Scientist: Which surface does the binder cover on this target, a single-strand binding protein family protein from Sharpea?

Colleague: Mainly the exposed edge of its first strand, with neighbouring strands and a loop. The structures and binding effects here are all computed, not measured.

Scientist: The target sequence is: MSSFVFIEGEVATMPDFEVLHSIHDDALMHIRVRRPFDDVPGRREYDLIPVTMWNGIGCEIRDRFEIGDRIKITGRLLNIEKQPLYEHYHVMIVRAHEYEKLE

The starting minibinder, with 66 residues, is: MSAELRRRIERAAGPVRPELHGDPDGSSIIIVFTVEDDEPSDEGVELIKQAYRMTAAWYREQVRRQ

In the binder's second strand, Ile29 pairs backbones with target Glu8 and rests against it. Would the I29L mutant outcompete the start?

Colleague: Plausibly it would, by the predictions, so it becomes the baseline. Leucine keeps the same contacts, while binder Asp23 gains a salt bridge to target Arg34. Any benefit may be indirect.

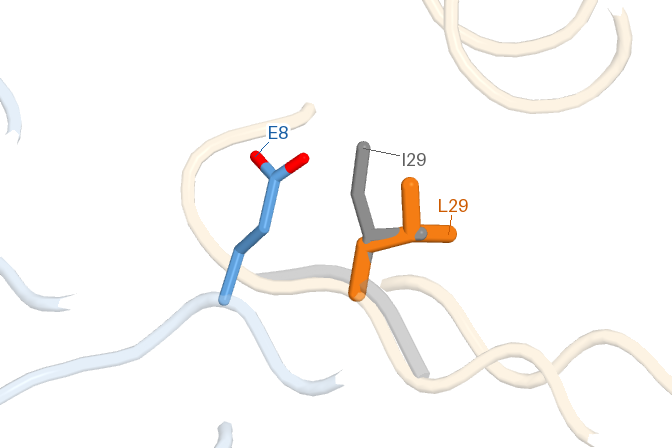
I29L beside target Glu8, with the old side chain gray, the new one orange and target residues blue. The close-ups each come from a single predicted structure, whose polar contacts are dashed; only those that persist from model to model count as bonds in the text.

Scientist: Further along that strand, Val35 pairs backbones with target Ser2. Is the binder improved by V35D?

Colleague: It appears not; predicted binding worsens sharply, and the mutant has no reliable docked position. Aspartate favors strands much less than valine does, which may disrupt the pairing.

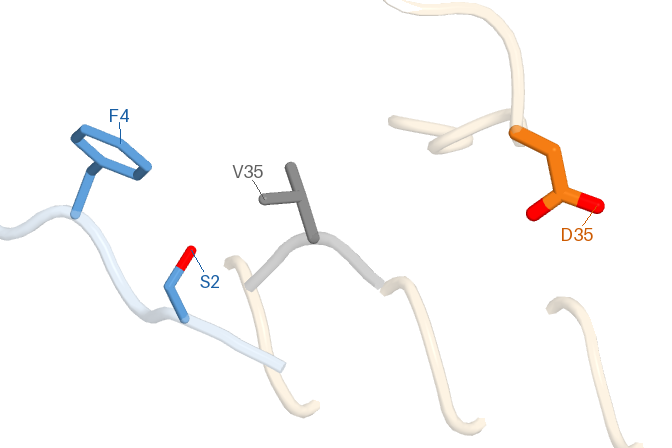
V35D laid onto the earlier design's pose, with target Ser2 and Phe4.

Scientist: Ala56, in the binder's second helix, has no lasting target contact. Does A56G undermine the baseline?

Colleague: Yes, severely, in the predictions. Glycine makes no lasting contact either, so the interface offers no explanation. Its flexibility may destabilize the helix.

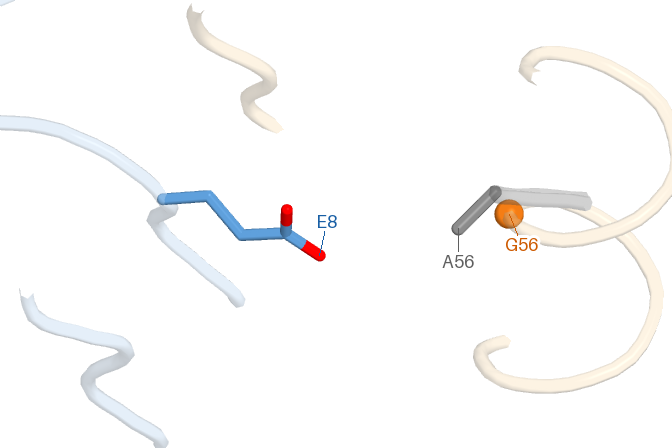
A56G, with target Glu8.

Scientist: Binder loop residue Ser28 touches target Val33 and hydrogen-bonds to the backbone of target Arg34. Is S28D a better binder?

Colleague: Yes, it is predicted to be, and becomes the baseline. Aspartate keeps those contacts, lies against Arg34, and forms salt bridges with target Arg34 and Arg70. Its negative charge probably suits this basic patch, although binder Arg60 now sits near the like-charged Arg70.

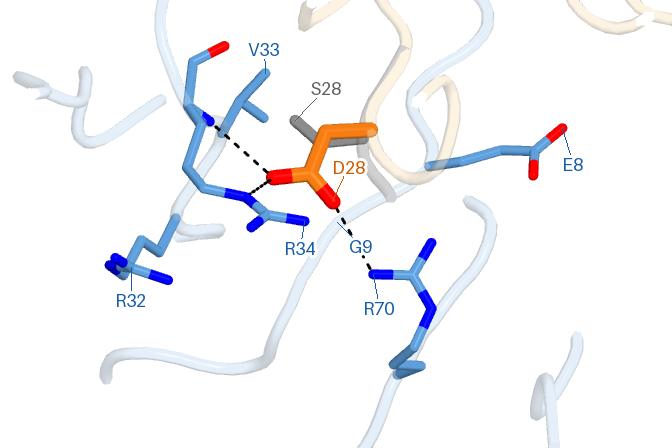
S28D, with target residues including Val33, Arg34 and Arg70.

Scientist: Gly22, in the binder's first strand, grazes target Pro36. Would G22T outcompete the baseline?

Colleague: No, it is expected to lose by a wide margin. Threonine only brushes target Arg35 and Pro36, which hardly explains that. The fold may need glycine's small size or backbone freedom.

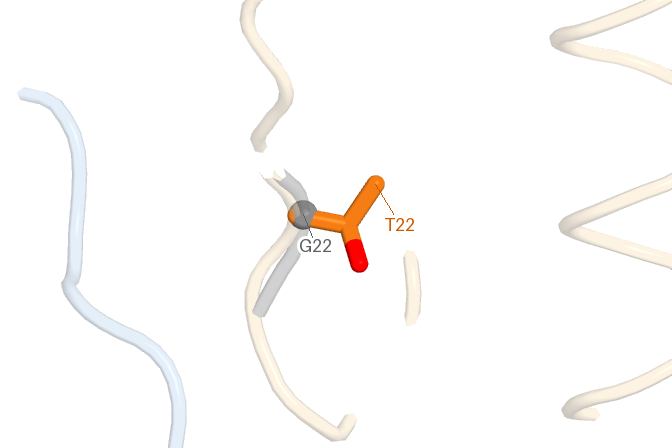
Close-up of the binder's G22T change.

Scientist: Ile48, in the binder's second helix, nestles against target Phe4 and Phe6. Does I48Y improve things?

Colleague: It appears not; modelled binding is far worse, with no dependable placement on the target. Tyrosine's larger, polar-tipped ring may not fit this hydrophobic space.

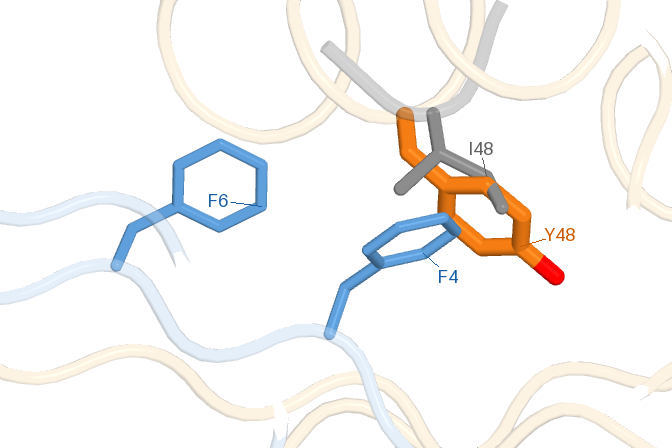
I48Y, with target Phe4 and Phe6.

Scientist: Binder loop residue Ser27 hydrogen-bonds to target Arg34 and, through its backbone, to target Arg70. Does S27T undermine that?

Colleague: No, predicted binding keeps pace, and the baseline stands. Threonine keeps the backbone bond but loses the one to Arg34, suggesting that bond is dispensable.

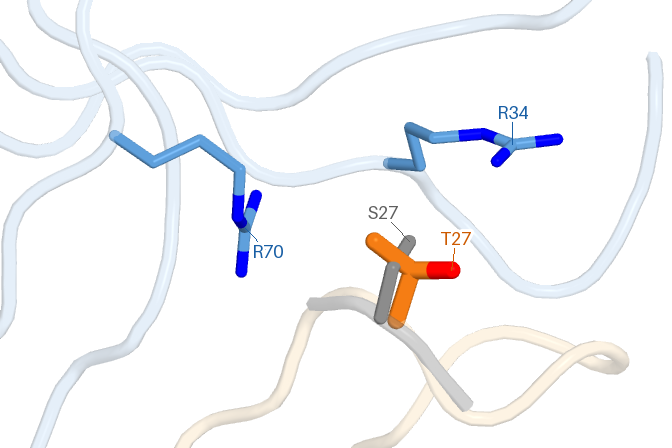
S27T, with target Arg34 and Arg70.

Scientist: Now take P18V, H21Q, D23S and P24K together. In the binder's first strand, Pro18 and His21 have no lasting target contacts. In the following loop, Asp23 touches and salt-bridges target Arg34, and Pro24 touches target Pro36. Is this a better binder?

Colleague: Yes, by the predictions, and all four changes enter the baseline. Val18 makes no lasting contact. Gln21 lies against target Pro36 and hydrogen-bonds to target Asp47. Ser23 touches Arg34 without the salt bridge, while Lys24 forms one with target Asp38. Reaching these acidic residues may help, but no single change can be credited.

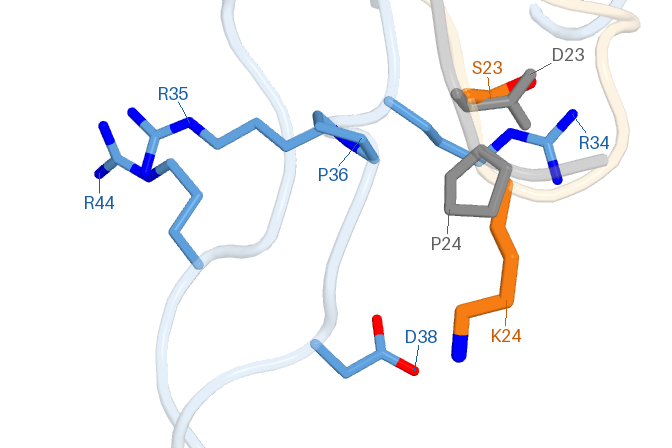
D23S and P24K, with target residues including Arg34, Pro36 and Asp38.

Scientist: Binder Leu29 pairs with and rests on target Glu8. Would L29Y outcompete the baseline?

Colleague: Plausibly not; they look evenly matched in the predictions, so leucine stays. Tyrosine keeps the pairing, touches target Phe6 and Ile7, and adds a hydrogen bond to Glu8. However, binder Tyr52 loses its bond to Glu8 and its contact with target Lys72, so gains and losses may cancel.

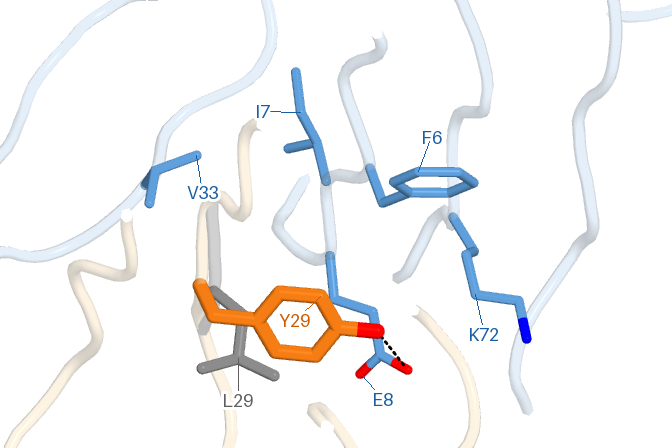
L29Y, with target residues including Phe6, Ile7, Glu8 and Lys72.

Scientist: Is the binder improved by L29M, at that same contact with target Glu8?

Colleague: It appears not; predicted binding is about the same. Methionine, also hydrophobic, reproduces leucine's pairing and packing.

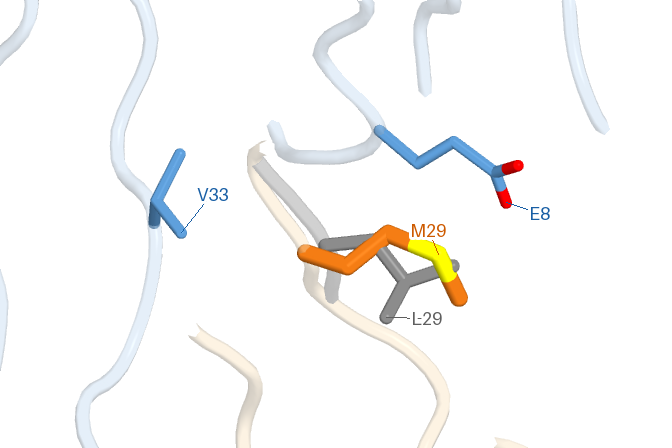
L29M, with target Glu8 and Val33.

Scientist: The binder's own Asp38, in a loop, hydrogen-bonds to the backbone of target Met1, and its backbone bonds to target Arg76. Does D38T undermine the baseline?

Colleague: No, it is predicted to keep pace, and aspartate stays. Threonine leans on Met1 instead and keeps the Arg76 bond, while binder Glu39 gains a salt bridge to Arg76. These may offset the lost bond.

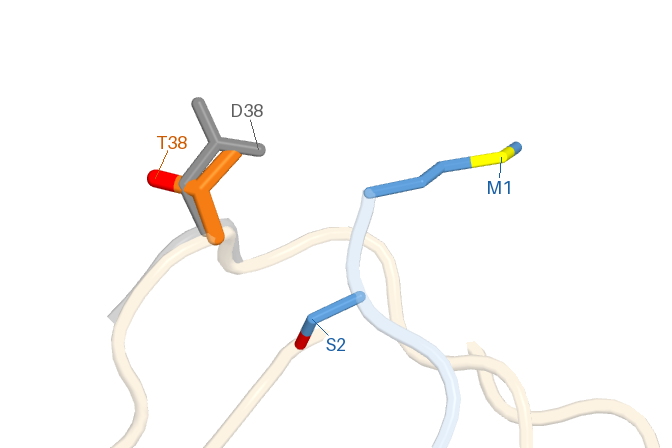
D38T, with target Met1 and Ser2.

Scientist: L29I restores the original residue where binder Leu29 rests on target Glu8. Is that a better binder?

Colleague: No, they are predicted to be on par, so leucine remains. Isoleucine keeps the backbone pairing without the packing. Leucine's earlier advantage apparently depends on its surroundings, which have since changed.

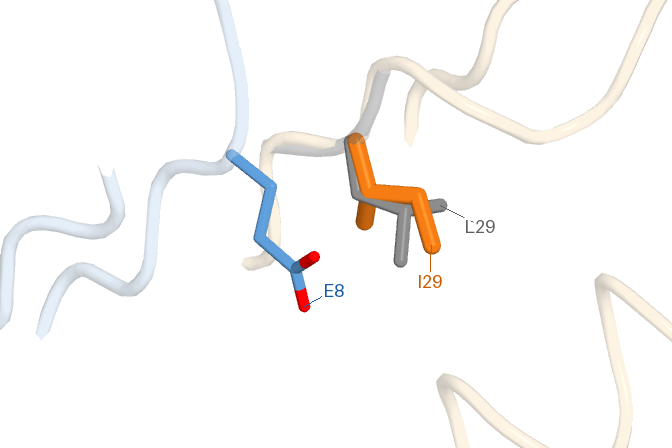
L29I, with target Glu8.

Scientist: Binder loop residue Asp37 hydrogen-bonds through its backbone to target Ser2. Would D37S outcompete the baseline?

Colleague: Plausibly not; the models look evenly matched, and the baseline holds. Serine keeps that bond and adds backbone pairing with Ser2. The side chain seems to matter little here.

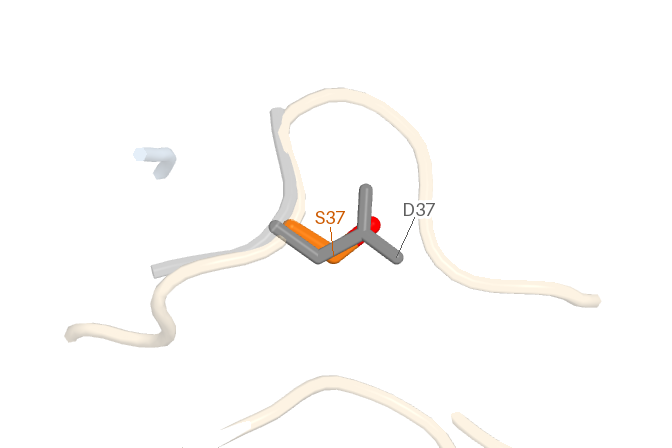
Close-up of the binder's D37S change.

Scientist: Consider D28H, T34V, K49R and Y52L together. Binder Asp28 salt-bridges target Arg34 and Arg70, and strand residue Thr34 touches target Met1 and bonds to Ser3. From the binder's helix, Lys49 and Tyr52 both touch target Phe6. Lys49 also salt-bridges target Glu98, while Tyr52 touches target Lys72 and bonds to Glu8. Is the binder improved?

Colleague: It appears not; predicted binding is far worse. His28 makes new contacts around target Gly9, Glu10 and Arg32 but lacks the salt bridges. Val34 loses the Ser3 bond, Arg49 trades its contacts for a bond to target His97, and Leu52 touches only target Phe4 and Phe6. Binder Phe33 and Ile48 also leave Phe6, though Leu29 and Ile31 reach it. Lost charge pairing and shifted packing may both contribute, but no change is isolated.

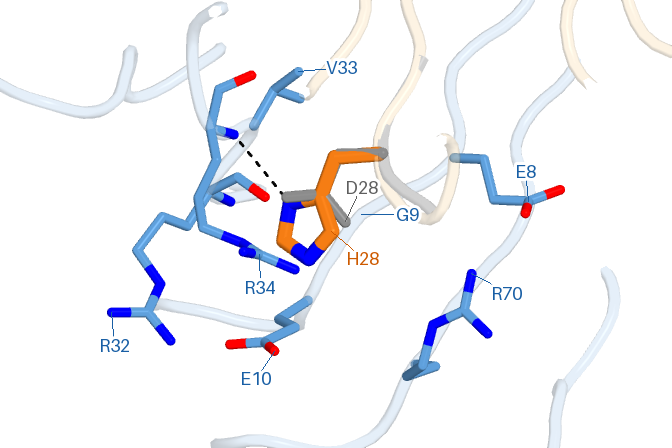
D28H, with target residues including Gly9, Glu10, Arg32, Arg34 and Arg70.

Scientist: Does Y52W alone undermine the baseline, given binder Tyr52's contacts with target Phe6, Lys72 and Glu8?

Colleague: No, it keeps pace in the predictions, and tyrosine stays. Tryptophan still lies against Phe6 and Lys72, though the Glu8 bond goes, as does binder Leu29's packing on Glu8. An aromatic ring may be enough here.

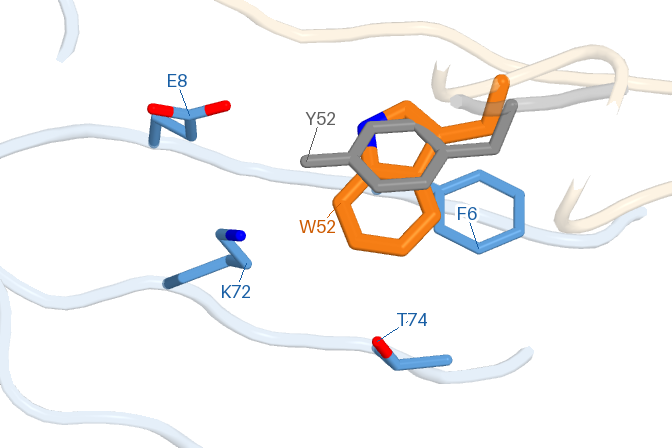
Y52W, with target Phe6, Glu8, Lys72 and Thr74.

Scientist: What about D25F, L29A, K49Y and R60N together? Binder loop residue Asp25 salt-bridges target Arg34, and Leu29 rests on target Glu8. In the binder's helix, Lys49 touches target Phe6 and salt-bridges Glu98, and Arg60 salt-bridges Glu8. Is this a better binder?

Colleague: No, it is predicted to be poorer. Phe25 has only a backbone bond to Arg34, Ala29 keeps only the pairing, and Asn60 has no lasting contact. Tyr49 touches target Phe6 and Thr74 and bonds to His97. Binder Ser27 rearranges its hydrogen bonds, and Tyr52 loses its bond to Glu8. The lost salt bridges are a plausible cause, though the changes cannot be separated.

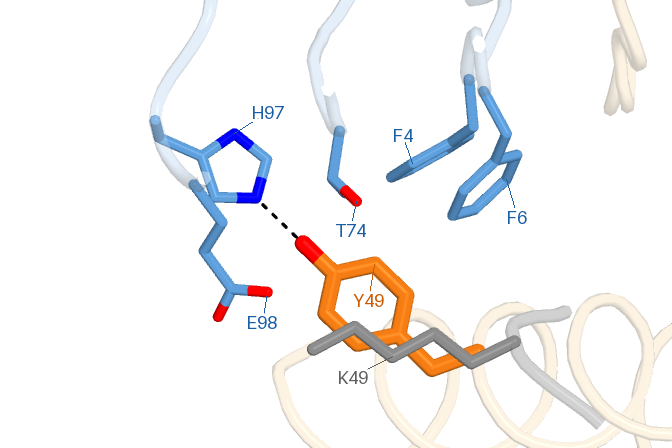
K49Y, with target residues including Phe6, Thr74, His97 and Glu98.

Scientist: Which design comes out best overall?

Colleague: The one carrying I29L, S28D, P18V, H21Q, D23S and P24K. It is predicted to bind far better than the start, with a confidently modelled interface.

Its sequence is: MSAELRRRIERAAGPVRVELQGSKDGSDLIIVFTVEDDEPSDEGVELIKQAYRMTAAWYREQVRRQ

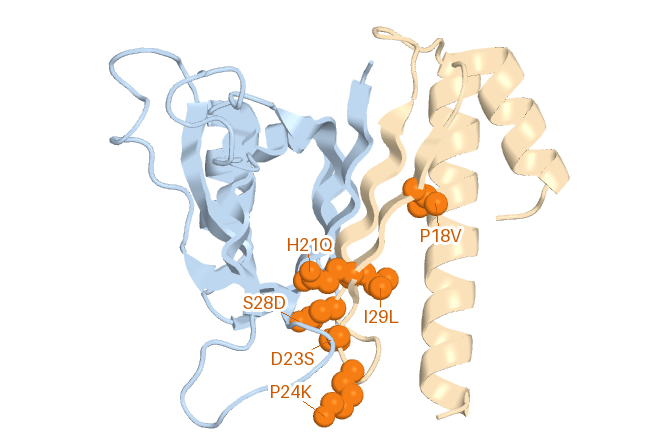
The final complex, with the target pale blue, the binder pale orange and side chains that differ from the start as orange spheres.

Scientist: So what does this target want from a binder?

Colleague: The predictions favor a strand, binder residues 29 to 35, paired along the target's edge from Glu8 to Ser2. Hydrophobic side chains support it: binder Ile30 meets target Ile7 and Val33, while binder Phe33, Val45, Ile48 and an aromatic residue at 52 cover target Phe4 and Phe6. Binder positions 27, 29, 37 and 38 tolerate some variation.

Around that core, they favor aspartate at binder position 28, facing target Arg34 and Arg70. With less certainty, they favor binder Gln21 and Lys24 near target Asp47 and Asp38, and keeping the salt bridges of binder Asp25, Lys49 and Arg60. They disfavor aspartate at binder position 35, tyrosine at 48, threonine at 22 and glycine at 56, even though those last two positions have little or no contact with the target.